Scientist: The target is [Ribosomal protein bS18]-alanine N-acetyltransferase from an Oscillospiraceae bacterium.

Target sequence: MALFRTGRCGRVTVERLREEHLAGVADIEKACFSEPWSESALRLLLTDTALGFVALADDGSVASYVGMMTVADEGQITNVATHPDFQRQGYGSAALDGLLAFAAQNGIAEIFLEVRRSNEAARALYTSRGFESVGERKAFYRFPTEDAVIMKKCI

Starting minibinder: QSFDALSSSEKKEALKKEMRELVSAYLDAAAAAFFEPTEARRRQLDELERELSRVRRKAREVEASQ

Colleague: Every structure and binding outcome here is a computed prediction, with no experimental measurement behind it.

Scientist: What do F34Y and R42E do? The binder's Phe34, in helix 1, rests on target Pro36, while Arg42, in helix 2, has no lasting contact.

Colleague: Predicted affinity is much higher, making this mutant the incumbent. Tyr34 reaches target Lys30, Pro36, Trp37 and Ser38, and Glu42 hydrogen-bonds to target Ser40. Either the broader aromatic contact or the new bond could explain the gain.

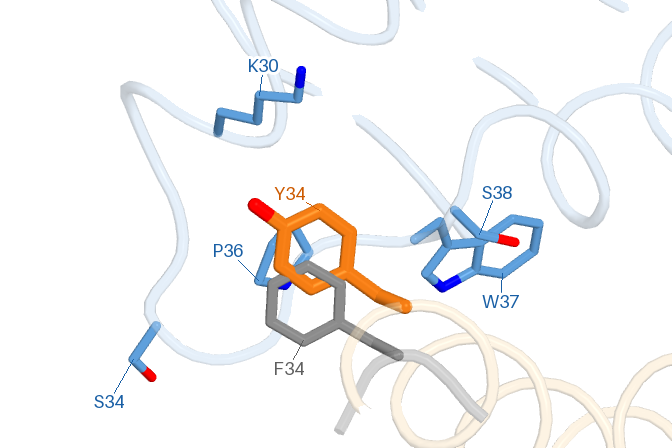
F34Y near target Lys30, Pro36, Trp37 and Ser38, with the old side chain gray, the new one orange and target residues blue. These views use one predicted model apiece and draw its polar contacts as dashes; the discussion ignores those that don't recur across predictions.

Scientist: And M19N? Met19, in helix 1, lies against target Val71.

Colleague: It gives lower predicted affinity, so it is dropped. Asn19 still meets Val71, though a short polar group may suit valine less well. Binder Leu45 also loses target Ala41.

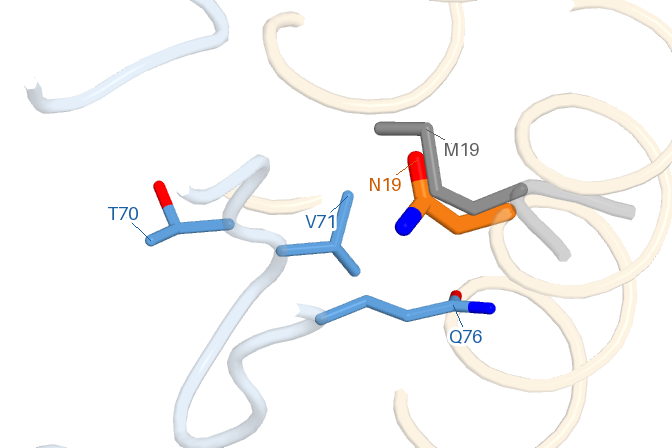
M19N beside target Thr70, Val71 and Gln76.

Scientist: What about E42Q with A59L? Glu42 bonds to target Ser40, and Ala59, in helix 2, grazes target Val71 and Ala72.

Colleague: Predicted affinity is far lower, with no reliable binding arrangement. Glutamine may accept the hydrogen bond less well, or leucine may crowd the target.

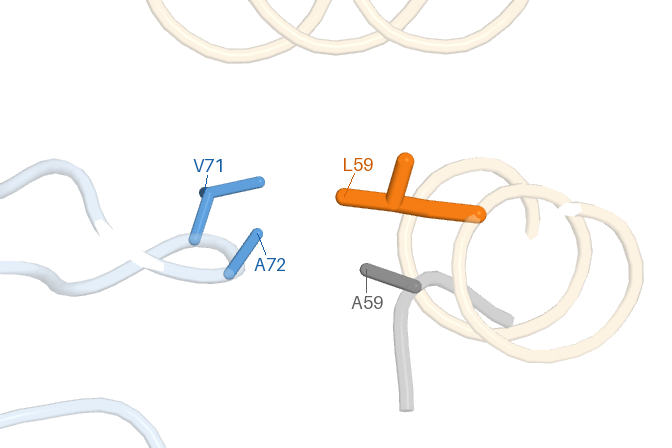
A59L beside target Val71 and Ala72.

Scientist: Take K16D and A31E, in helix 1. Lys16 contacts target Val71 and Glu74 and forms a salt bridge with Asp73; Ala31 touches target Glu35.

Colleague: The incumbent stays, as predicted affinity is much lower and the placement uncertain. Both mutations put negative charge near acidic target residues, so repulsion is plausible.

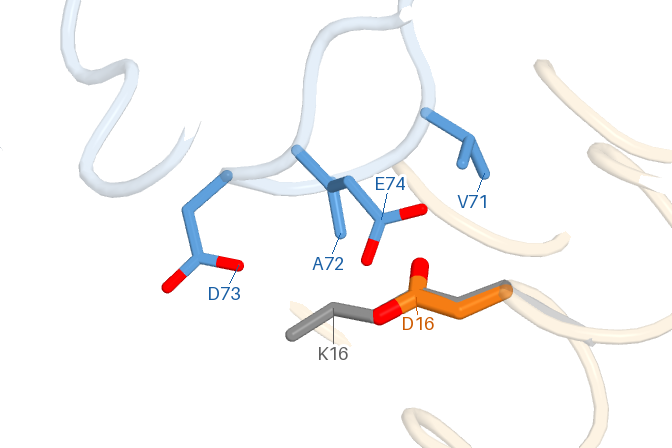
K16D, laid onto the earlier design's pose, near target Val71, Asp73 and Glu74.

Scientist: How do R20H, V23S and F35N fare? Arg20 pairs with target Glu74 and touches Gln76, Val23 sits on target Met69 and Gln76, and Phe35 meets target Glu35.

Colleague: Predicted affinity is sharply lower, and no dependable complex emerges. Giving up a salt bridge and nonpolar packing together probably strips too much from helix 1.

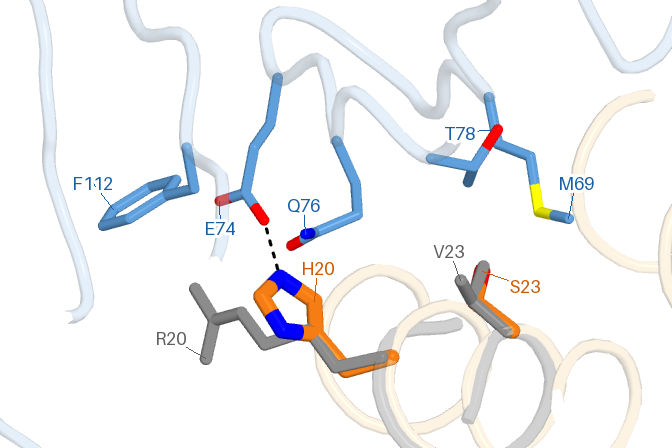
R20H and V23S near target Met69, Glu74 and Gln76.

Scientist: What of L15A and R60S? Leu15 only brushes target Val71, and Arg60 is just within reach of target Asp48.

Colleague: Predicted affinity is lower, so neither is kept. Ala15 still skims Val71, while Ser60 has no steady partner. Weaker attraction to Asp48 or lost packing might matter, but the contacts say little.

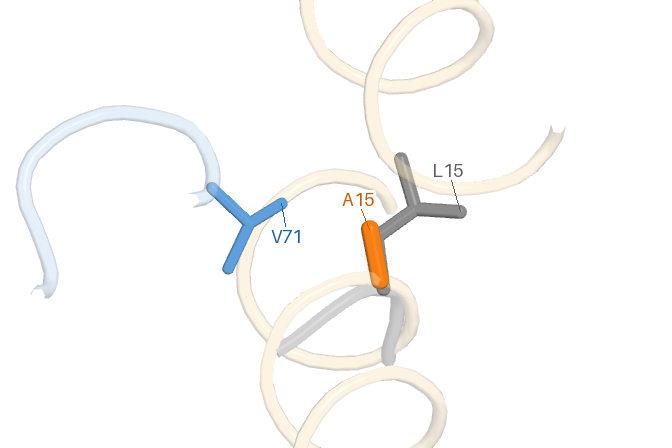
L15A beside target Val71.

Scientist: Consider E49Y and S53M, in helix 2. Glu49 leans on target Leu44, and Ser53 scarcely reaches target Thr49.

Colleague: This pair has far lower predicted affinity. Tyr49 keeps Leu44 and adds target Thr47, while Met53 settles against Thr49. These added contacts don't explain the loss.

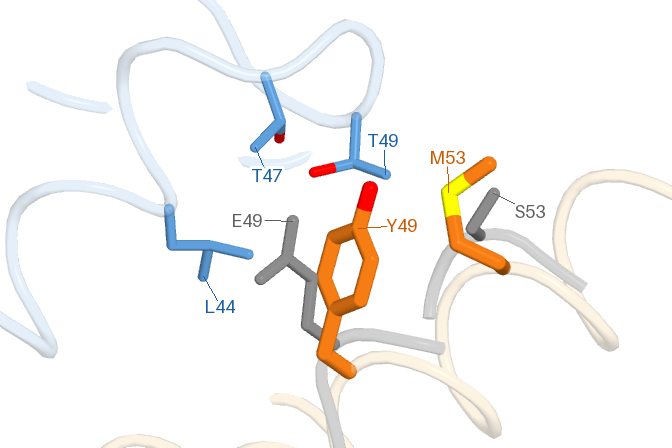
E49Y and S53M near target Leu44, Thr47 and Thr49.

Scientist: And K16Y with R60Q? Lys16 has its bridge to target Asp73, and Arg60 its marginal contact with target Asp48.

Colleague: Predicted affinity comes out much lower, without a trustworthy pose. Both remove positive charge facing acids. Together with the K16D mutant, this suggests Lys16 matters, though it never changes alone.

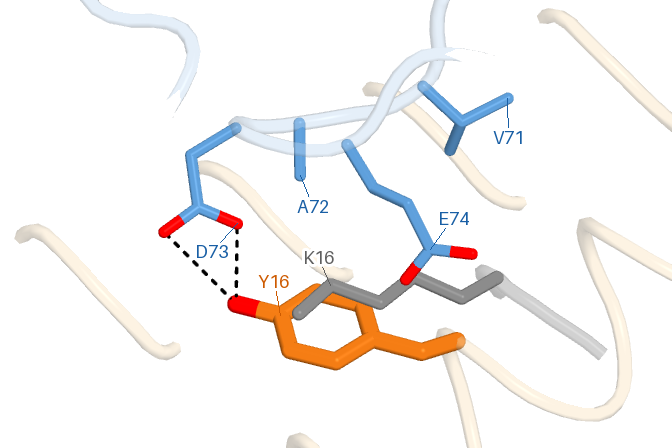
K16Y near target Val71, Asp73 and Glu74.

Scientist: What happens with A33F, Y34M and E42I? Ala33 grazes target Ser38, Tyr34 covers target Lys30 and Pro36 through Ser38, and Glu42 bonds to target Ser40.

Colleague: Predicted affinity is far lower, and the binder's position is unresolved. Methionine lacks tyrosine's flat ring, isoleucine's side chain cannot hydrogen-bond, and phenylalanine adds bulk. Any could contribute.

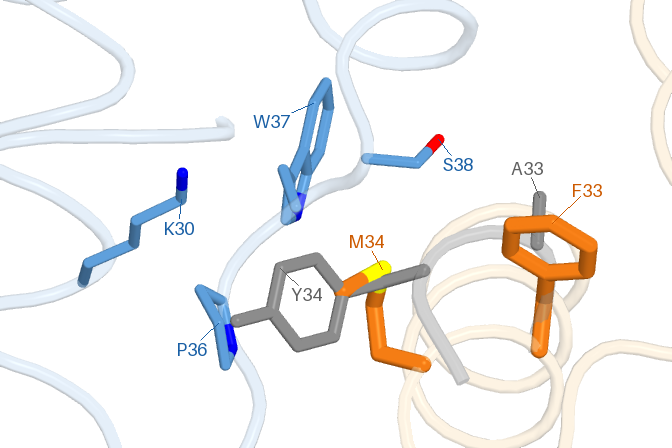
Y34M and A33F near target Lys30, Pro36, Trp37 and Ser38.

Scientist: How about L15F, Y26R and L27F? Leu15 brushes target Val71. Tyr26 contacts target Trp37, Ala41 and Leu44, hydrogen-bonding to Ala41's backbone, and Leu27 touches target Trp37 and Thr78.

Colleague: The result is much lower predicted affinity, with no convincing fit. Arginine probably suits this largely nonpolar patch poorly, and the phenylalanines may be too large.

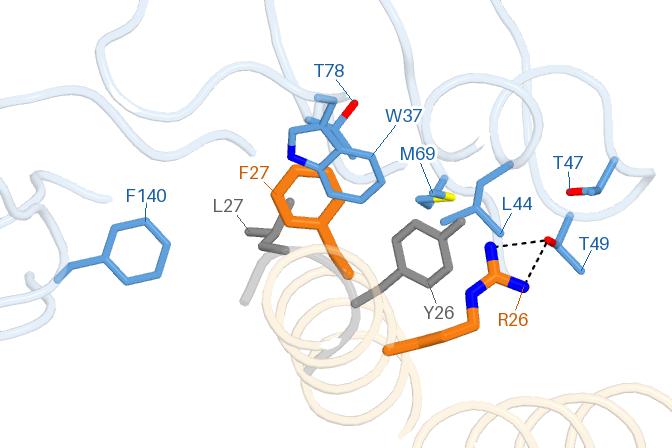
Y26R and L27F near target Trp37, Leu44 and Thr78.

Scientist: What does A31K do? Ala31 sits against target Glu35.

Colleague: Predicted affinity is much higher, and this becomes the incumbent. Lys31 still lies on Glu35, and binder Arg56 gains packing with target Thr70. No salt bridge to Glu35 appears, but general charge attraction would fit both this gain and the loss in the A31E mutant.

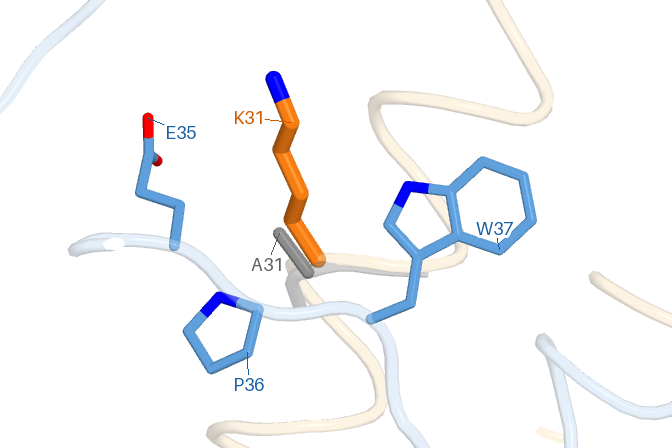
A31K near target Glu35, Pro36 and Trp37.

Scientist: And M19L with A33L? Met19 contacts target Val71, and Ala33 lightly touches target Ser38.

Colleague: Far lower predicted affinity rules the pair out. Leu19 spreads over target Thr70, Val71 and Gln76, while Leu33 still only skims Ser38. However, binder Ala30 loses its backbone hydrogen bond to Ser38, and Lys16 and Tyr26 lose some packing, suggesting that helix 1 shifts.

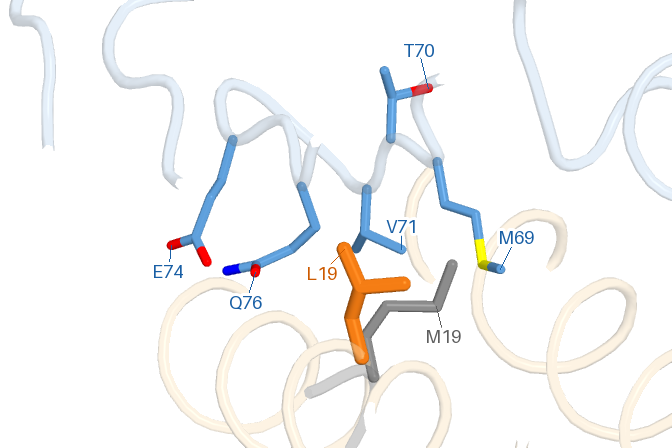
M19L near target Thr70, Val71 and Gln76.

Scientist: What about S8A, M19N and L52F? Ser8 has no stable target contact, Met19 meets target Val71, and Leu52, in helix 2, rests on target Leu44 and Met69.

Colleague: Predicted affinity is higher, so all three enter the incumbent. Ala8 stays clear and Asn19 keeps Val71. Phe52 adds target Thr49, and binder Arg56 gains a salt bridge to target Asp48, though some contacts elsewhere go. Since M19N alone lowers predicted affinity, the ring filling this nonpolar site is a plausible cause, but nothing isolates it.

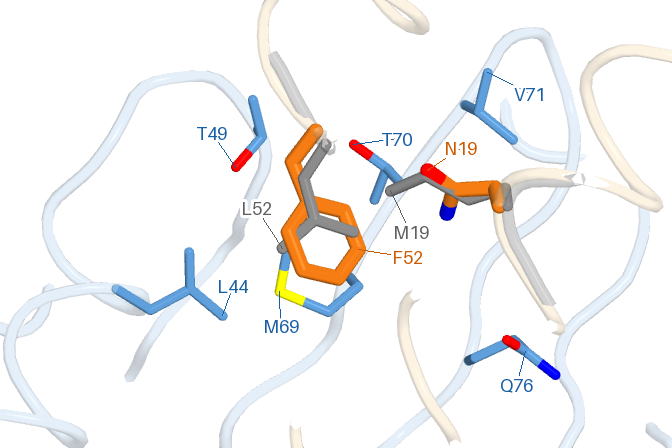
L52F and M19N near target Leu44, Thr49, Met69 and Val71.

Scientist: How do L27I and F52W compare? Leu27 now touches target Trp37, and Phe52 contacts target Leu44, Thr49 and Met69.

Colleague: Their predicted affinity is lower than the incumbent's. Ile27 keeps Trp37, Trp52 adds target Ala50, and binder Lys31 forms a salt bridge with target Glu35. But binder Arg56 switches its backbone partner from target Asp48 to Thr70, and Lys16 and Glu49 lose some packing. The bigger ring may displace helix 2, or isoleucine may fit less well.

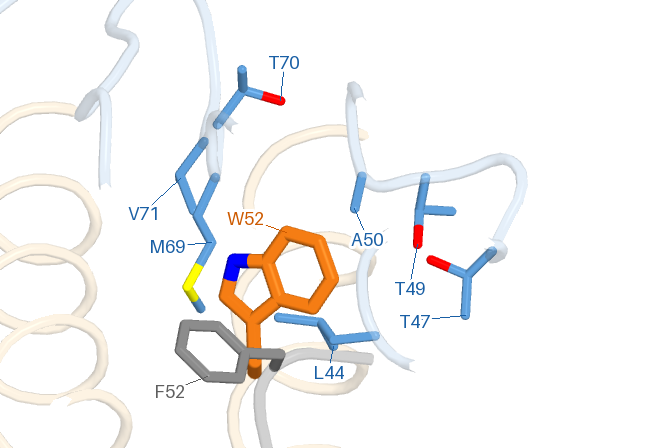
F52W near target Leu44, Thr49, Ala50 and Met69.

Scientist: What does A59R give? Ala59 makes only glancing contact with target Val71 and Ala72.

Colleague: Much lower predicted affinity, although Arg59 presses against both. The A59L mutant also fares badly, so this position may have room only for something small.

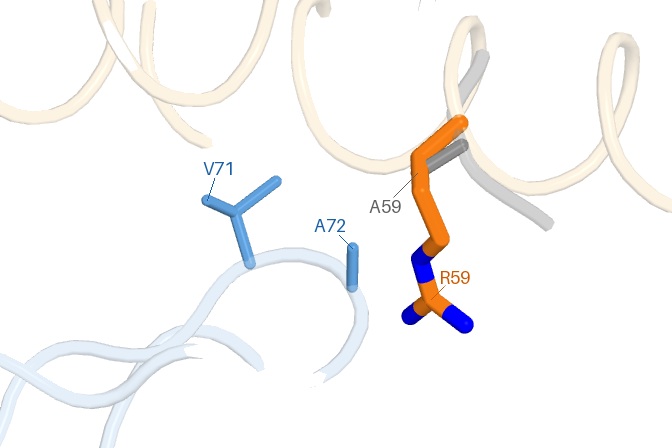
A59R beside target Val71 and Ala72.

Scientist: And A30M? Ala30, in helix 1, lies on target Trp37, and its backbone hydrogen-bonds to that of target Ser38.

Colleague: Predicted affinity is far lower. Met30 touches Trp37 and target Ala41, but the backbone bond disappears. Binder Tyr26 loses its bond to Ala41, and Tyr34 loses target Lys30 and Trp37. Methionine seems to wedge the helix away.

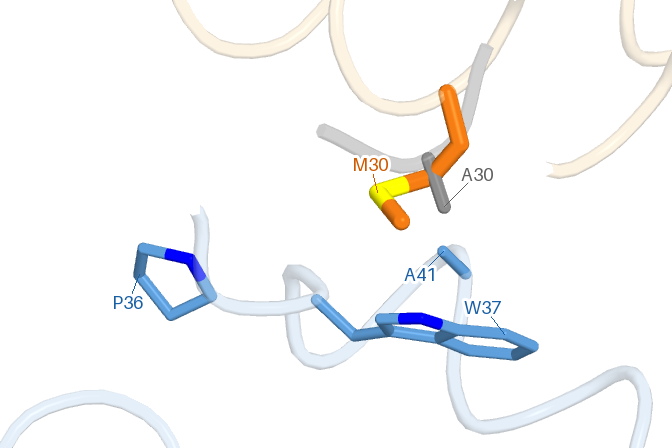
A30M near target Pro36, Trp37 and Ala41.

Scientist: Which design is best overall?

Colleague: The incumbent carrying S8A, M19N, A31K, F34Y, R42E and L52F. Its predicted affinity is much higher than the starting design's, and its interface is modelled with confidence.

Final sequence: QSFDALSASEKKEALKKENRELVSAYLDAAKAAYFEPTEARERQLDELEREFSRVRRKAREVEASQ

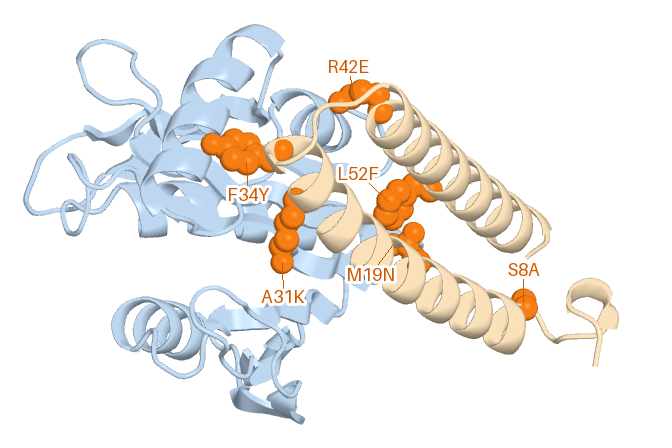
The whole final complex, with the target pale blue, the binder pale orange and side chains that differ from the start as orange spheres.

Scientist: What does this target want from a binder?

Colleague: The predictions favor Tyr26, Leu27, a small Ala30 and Tyr34 around target Trp37, with the hydrogen bonds to the target backbone at Ser38 and Ala41 intact. They favor positive Lys16, Arg20, Lys31 and Arg56 facing target Asp73, Glu74, Glu35 and Asp48, respectively. Binder Val23 and Phe52 supply nonpolar packing around target Met69 and Leu44, and Glu42 accepts a hydrogen bond from target Ser40. Many of these preferences rest on combined mutations and remain tentative.

The predictions argue against acids facing the target's acids, and against bulk at binder positions 30 and 59, and possibly 33. A larger side chain can add contacts of its own while costing its neighbors theirs.